The target was glucose-6-phosphate isomerase.

Target sequence: MKKEYEKKTVRKLNDMKDRFKNTKGVRGNPLLYTVYINDFRTYETGLTVIEPGTINKEFYMTKGHRHKKPSREIYIPLSGKGKLLLQGAKAKLISMKKGEVYIIPKNQGHRLINTGNKRFEILTIYSKDTGHDYNFKFKKRVFK

Starting binder: DDLSEKFKKMLKRLAKDDDGPDSFSIEVDDDVIKLRLADGKVSETTMFKLIKSLIKLVFGVDPDDDDFDRLEPIFRYRR

The two are predicted to dock like this:
Amino acid sequence: MKKEYEKKTVRKLNDMKDRFKNTKGVRGNPLLYTVYINDFRTYETGLTVIEPGTINKEFYMTKGHRHKKPSREIYIPLSGKGKLLLQGAKAKLISMKKGEVYIIPKNQGHRLINTGNKRFEILTIYSKDTGHDYNFKFKKRVFK
Amino acid sequence: DDLSEKFKKMLKRLAKDDDGPDSFSIEVDDDVIKLRLADGKVSETTMFKLIKSLIKLVFGVDPDDDDFDRLEPIFRYRR
């Protein structure tokens, strides 16, 4: 029986508390997002599913990173409503629209943010051997 | 720059297909290349052709038919 995905990454609040401005008073360990991953020889696809919600008014978001090796990525919003946060020298927010395809620049931090009231689903396509710099810090936050 | 022109050529080819988009545009905003197809519904076949072409242009590889068998379910349940 053929699976839709080979592996997945699940992120709950406790996996990334340090990425939110304020987690005081939050009960439990809510699911923030899941990435369903398929591996192809030189690239991967990730179906990123970000749950709706906020942590003290800050929208749910991906952990976010910059690549250790520069590479472009392909982002295709499939459902829901959200923003792409990009950061080189400055931070920029892009409202993503279904029916558009986004080619992500090299050497910038990138993060997806669900600003809607339903799941935000994005197909991401990226090179396998780029590494992730999770120590990279974003300069902008998105609040309800 | 050079990549943007390649995307224009690719989109122009896709627009010639019977089930292709009625129109398209390319916008570059702070190094992000945005490809916009017409507001009308784009067929799954056209979307798969676009994705194949994008992978070829961005990563320099040709995905085979087996690769797309693994991607098709993602789109089937979103319509």

Nothing was measured at the bench: all structures and effects on binding were computed.

The first mutant combined Y77P and R78Y and was predicted to bind about as well as the starting design, which remained the incumbent. In the binder's third helix, R78 had rested against target L78 and formed a salt bridge with target E121. Tyrosine gave up that bridge but kept the leucine contact and hydrogen-bonded to the backbone of target P77. The proline, replacing a tyrosine with no lasting contact, only grazed target K98. The gains and losses may have cancelled out.

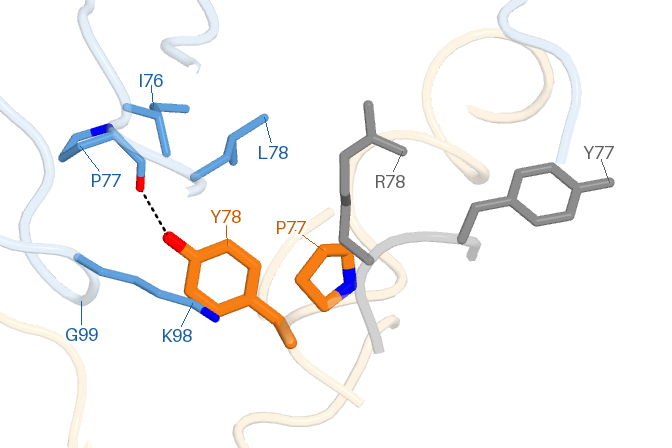
R78Y and Y77P near target P77, L78 and K98, with the old binder overlaid on the new pose, old side chains in gray, new ones in orange and target residues in blue. Dashes in these pictures mark polar contacts in a single prediction; a bond that most other predictions lack is treated as absent in the text.

D31I also left predicted binding about the same and was not kept. In the loop before the binder's second strand, D31 had touched target P105 and made a backbone hydrogen bond to target R72. Isoleucine instead lay against target L86 and K92, while neighboring binder contacts fell away, apparently an even trade.

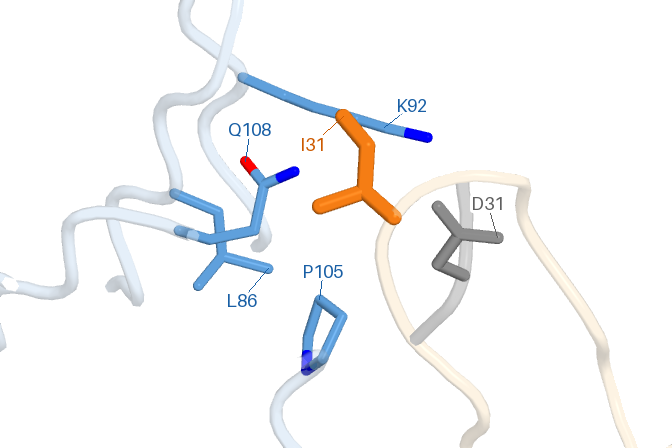
D31I among target L86, K92, P105 and Q108.

I33M with K34M tied with the incumbent in silico, so neither was adopted. Both sat in the second strand, where M33 kept the backbone pairing and side-chain contact with target I103, and M34 lay on target Y102 as lysine had. Methionine can offer a nonpolar surface much like that of isoleucine or a lysine stem, which probably explained the tolerance.

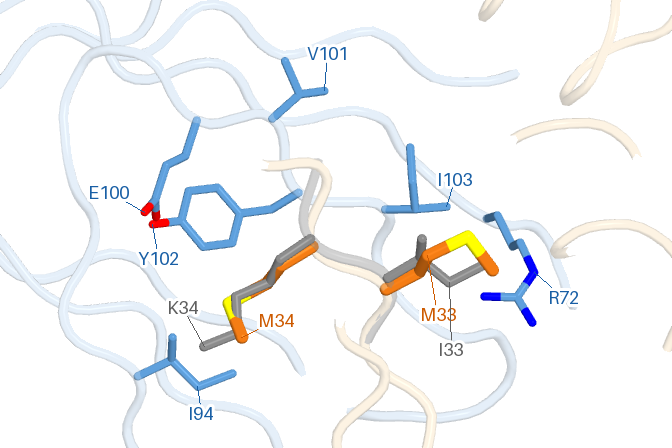
I33M and K34M beside target V101, Y102 and I103.

L71T was predicted to impair binding and was dropped. From the third helix, leucine had reached target F40 and T45, whereas the shorter, more polar threonine only brushed F40. Neighboring binder R70 also lost its salt bridge to target E6 and its hydrogen bond to the backbone of target D39. The leucine therefore seemed to help seat this part of the helix.

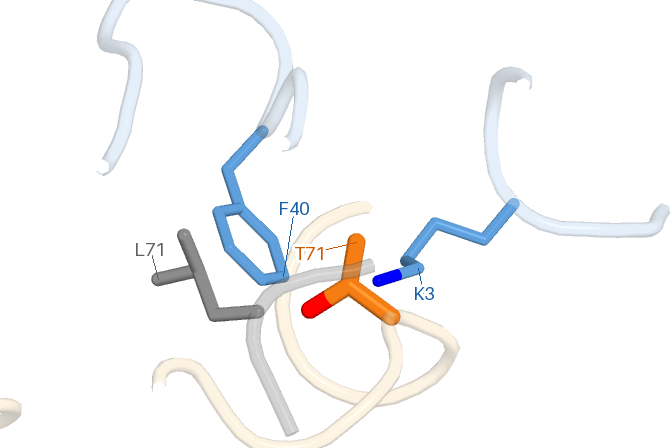
L71T near target K3 and F40, with the old binder overlaid on the new pose.

A mutant carrying D31F, K34V, L35Y and R78N underperformed the incumbent in silico. The phenylalanine spread across target L86, K90, K92 and Q108, V34 touched target E100 and Y102, and Y35 preserved the backbone bond to target V101. However, N78 lost the bridge to target E121 and hardly reached target L78, and binder V32 came off target P105. Those losses may have outweighed the new loop contacts, though no single mutation could be blamed.

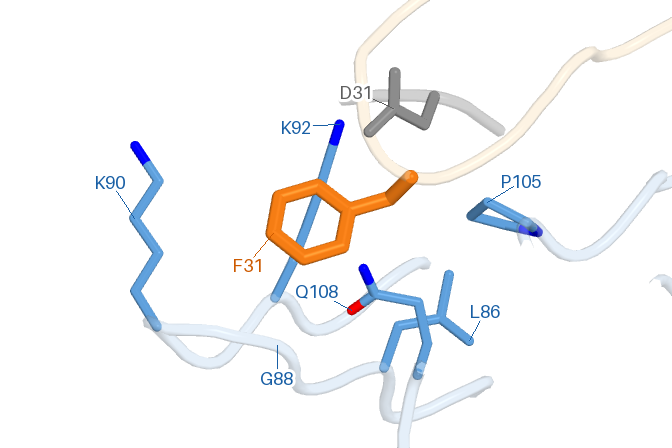
D31F beside target L86, K90, K92 and Q108.

Together, F7Y, I33L, L35R and D67R were predicted to impair binding. In the third helix, R67 kept contact with target F40 and added a salt bridge to target E6 and a hydrogen bond to the backbone of target D39. But the binder shifted: position 7 in its first helix left target I103, and positions 33 and 35 no longer paired with target I103 and V101. An attractive local charge pair apparently could not make up for the displaced strand.

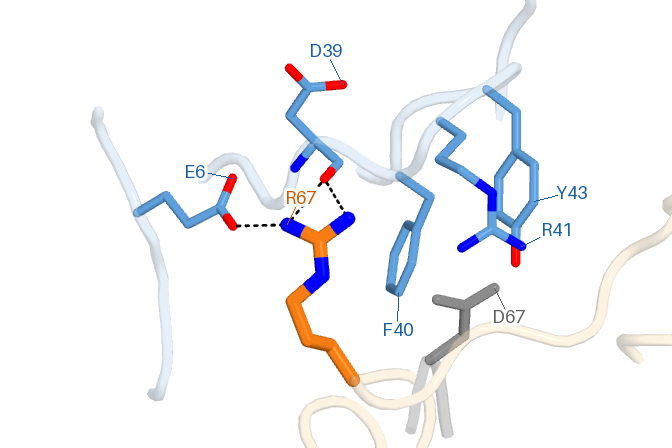
D67R near target E6, D39 and F40.

The combination of V32T, I55V, L71W and Y77F likewise underperformed in silico. Threonine lost the nonpolar contacts that V32 had made with target L86, I94 and P105. In the second helix, the smaller V55 retained target Y43 but no longer reached target I125. W71 kept target F40 and exchanged T45 for E6 and N38, while binder F77 found target L78. The whole binder moved as well, making individual effects hard to separate.

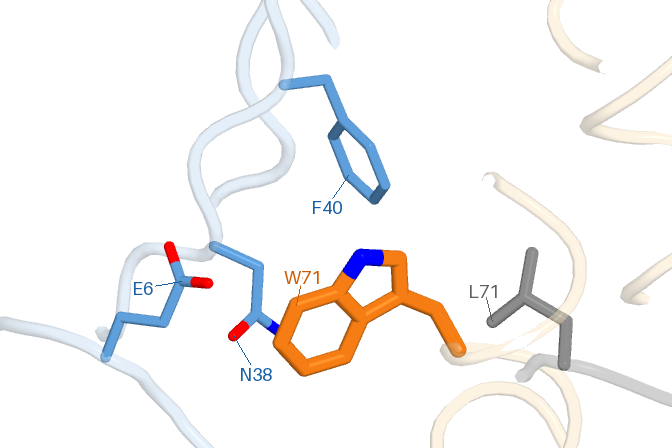
L71W near target E6, N38 and F40, with the old binder overlaid on the new pose.

F59G, D67L, F75N and R78K were predicted to impair binding severely. Binder F59 had covered target I74, I125, Y126 and S127 from the second helix, and binder F75 had met target L78 and L123. The mutant could not be placed reliably, so its contacts were unknown. Losing both aromatic rings, and putting flexible glycine in a helix, was a plausible cause, although the changes facing target F40 and E121 could have contributed.

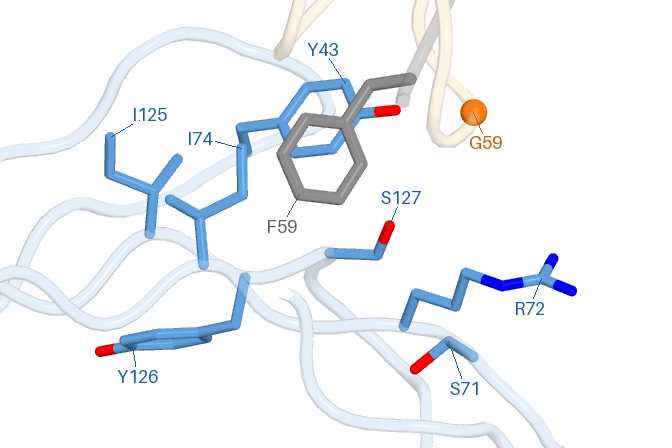
F59G with target I74, I125, Y126 and S127.

D67E outperformed the starting design in silico and became the incumbent. Both aspartate and glutamate lay against target F40, and the mutant gained a contact between binder V61 and target T42. Glutamate keeps the charge while adding a methylene, and it generally suits helices better. Either its reach or its helix preference might have helped, but the contacts alone did not settle the reason.

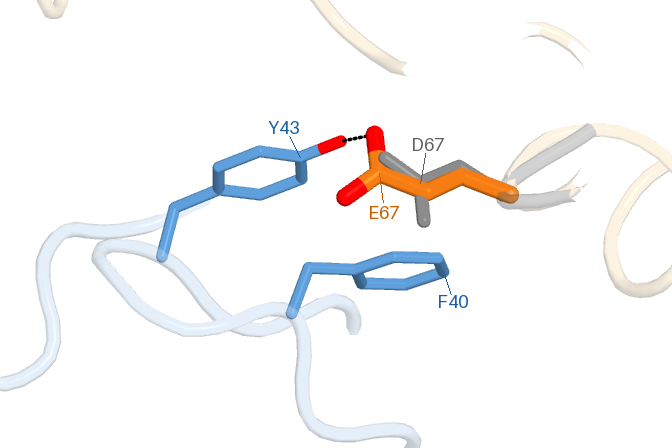
D67E beside target F40 and Y43.

On that background, I33F, L35K, L54Q and R70S underperformed by a wide margin in silico. No dependable bound arrangement emerged. In the incumbent, I33 and L35 had paired with the target strand, L54 had touched target I74, and R70 had engaged target E6, N38, D39 and F40. Serine could supply neither arginine's reach nor its charge, and glutamine put a polar group at a nonpolar contact, so several parts of the interface probably suffered at once.

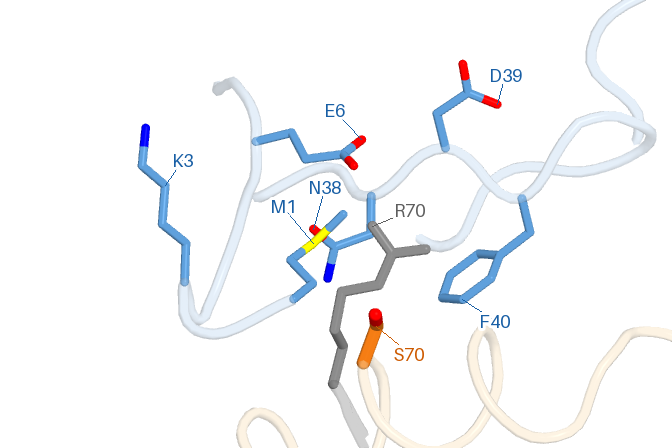
R70S with target E6, N38, D39 and F40.

F7H, I51R, I55M and L71Y were also predicted to impair binding greatly. H7 lost target I103, and Y71 lost target T45 without finding another stable partner. In the second helix, R51 replaced a nonpolar contact on target I76 with a hydrogen bond to target Y43, while M55 kept isoleucine's partners, target Y43 and I125. The lost hydrophobic contacts were a likely cost, despite some gains elsewhere.

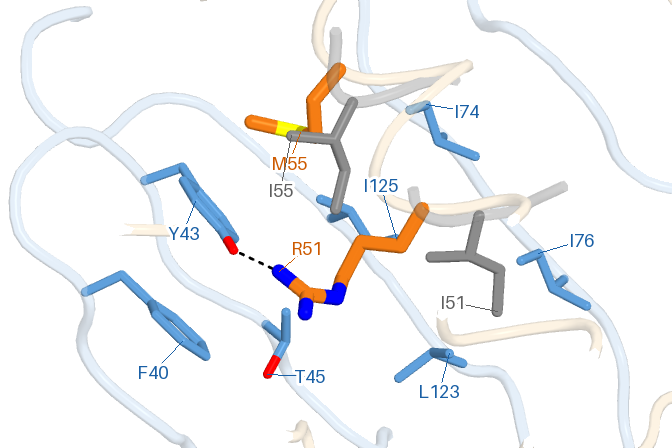
I55M and I51R near target Y43, I76 and I125.

V32L, L35I, R36T and L37I, all in the second strand, were predicted to improve binding and joined D67E in the incumbent. The longer L32 retained target I94 and P105 and also reached L86, Y102 and I104 in that nonpolar patch. I35 kept the backbone bond to target V101, and I37 extended the pairing to target G99. Although T36 surrendered the salt bridge to target E100, binder K34 took it over. Fuller packing and the strand preference of beta-branched threonine and isoleucine may both have helped, but the credit belonged to the set.

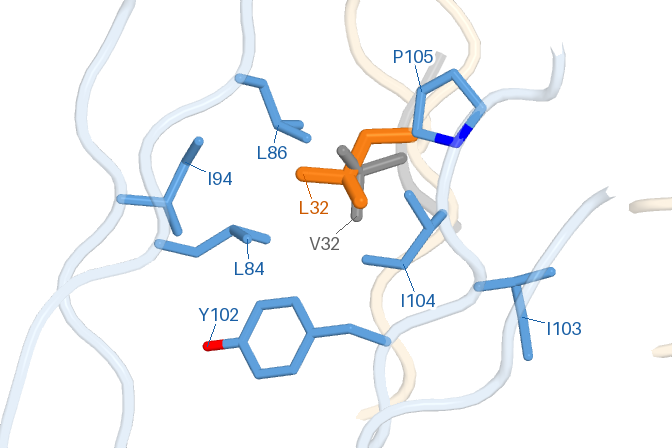
V32L among target L86, I94, Y102, I104 and P105.

Y77D made no appreciable difference to predicted binding and was not retained. Neither side chain held a persistent target contact in this comparison, which may explain why such a large chemical change was tolerated.

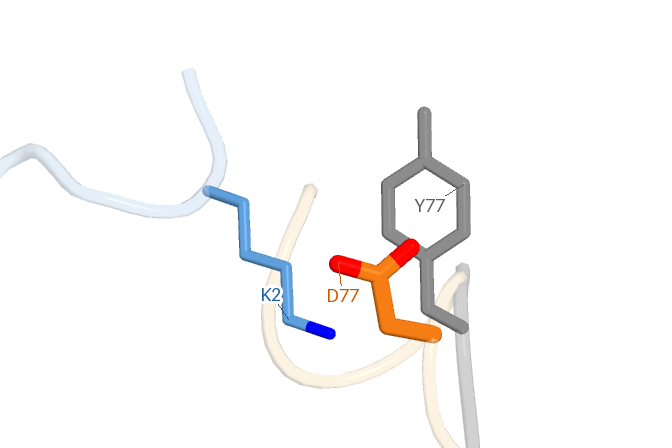
Y77D with target K2.

With L32Y, I33D, I35F and T36S, the binder underperformed badly in silico. Y32 lacked leucine's contacts with target Y102 and I104. D33 formed a salt bridge with target R72 but lost the backbone pairing with target I103, and the preceding binder loop lost polar links to target K92, Q108 and R72. F35 added contact with target I103, and S36 hydrogen-bonded to target E100. Aspartate is a poor strand former, so fraying at this end of the strand could have outweighed those gains.

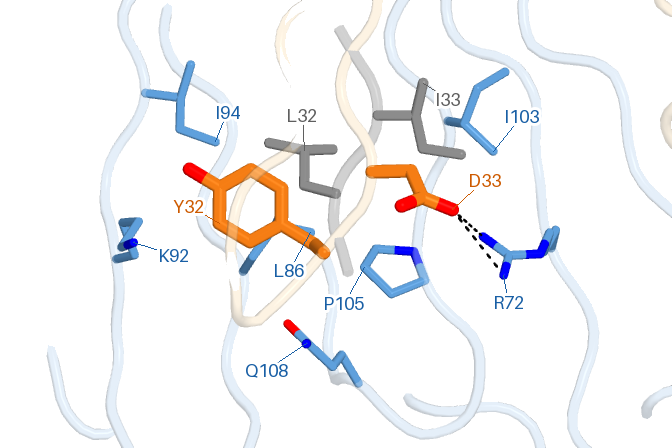
L32Y and I33D near target R72, L86, I94, I103 and P105.

D64N performed on a par with the incumbent in silico and was set aside. This position, in the loop between the binder's second and third helices, had no consistent target partner here as either residue, so its charge seemed to matter little.

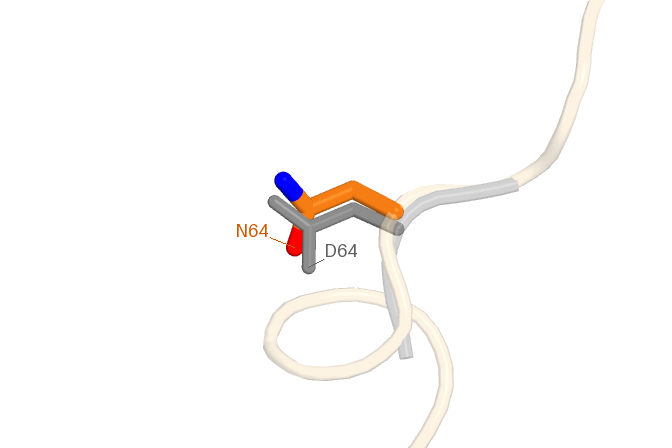
D64N, with no target residue close enough to be drawn.

F75L with R78Y was predicted to improve binding, and both were carried forward. Binder L75 lost phenylalanine's contacts with target L78 and L123, but binder I74 picked up both, and binder M47 reached target I76. Y78 gave up the bridge to target E121 and lay against target L78 and K98. The smaller leucine may have let the helices settle differently. R78Y had been neutral alongside Y77P on the starting design, so tyrosine alone could not be credited.

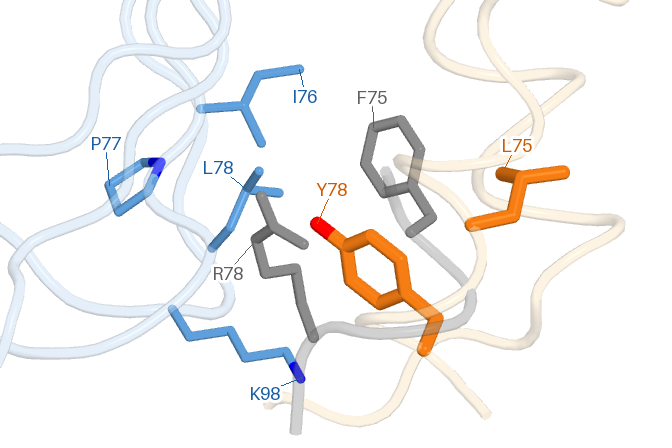
R78Y and F75L near target I76, P77, L78 and K98, with the old binder overlaid on the new pose.

I33M paired with P63N underperformed in silico and was rejected. M33 again preserved the backbone bond and side-chain contact with target I103, while N63 lost the loop proline's glancing contact with target Y43. Binder M47, P73 and I74 also came away from target I76, E4 and L78, respectively. Since I33M had been tolerated earlier, a loop loosened by removing proline was a reasonable suspect, but the background differed and P63N was never tested alone.

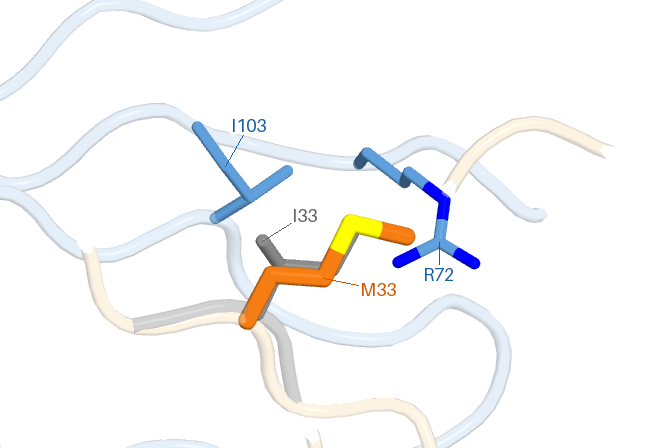
I33M beside target R72 and I103.

The best design overall carried V32L, L35I, R36T, L37I, D67E, F75L and R78Y. It far outperformed the starting binder in silico, and its interface was predicted with confidence.

Final binder: DDLSEKFKKMLKRLAKDDDGPDSFSIEVDDDLIKITIADGKVSETTMFKLIKSLIKLVFGVDPDDDEFDRLEPILRYYR

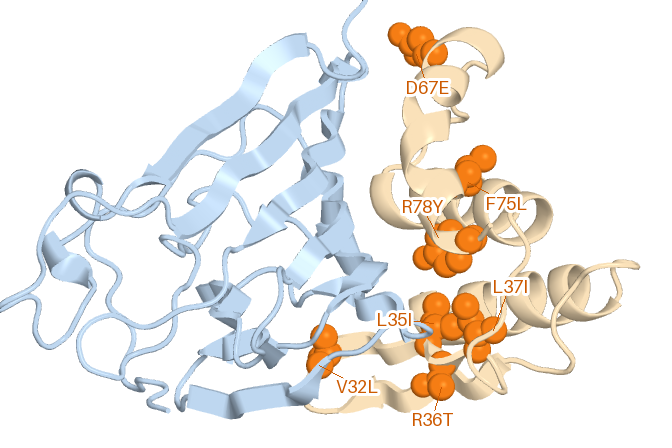
The whole final complex, with the target in pale blue, the binder in pale orange and side chains that differ from the start as orange spheres.

For this target, the predictions favored a binder strand whose backbone paired with target I103, V101 and G99 through positions 33, 35 and 37, all isoleucine in the best design. Beside that pairing, they favored leucine at 32 for the patch around target I94, Y102 and I104, lysine at 34 facing target E100, and aspartates at 29 to 31 near target K92 and R72, although 31 tolerated isoleucine.

On the helices, they favored a broad nonpolar face: binder F7 on target I103, binder M47 and I51 on target I76, and binder L54, I55, V58 and F59 across target Y43, I74 and I125. Several of these were changed only in groups or not at all, so their individual importance remained uncertain. Around target F40, single mutations supported glutamate over aspartate at binder position 67 and leucine over threonine at 71, with binder R70 bridging to target E6. Near target L78, binder I74 and Y78 supplied contact when accompanied by the smaller L75, and the original salt bridge to target E121 was dispensable.

The predictions disfavored combinations that broke the strand pairing, put polar residues or glycine into the second helix's nonpolar face, or placed large aromatics at binder positions 32, 35 or 71. A new salt bridge or hydrogen bond did not rescue mutants that lost the underlying backbone pairing or hydrophobic fit.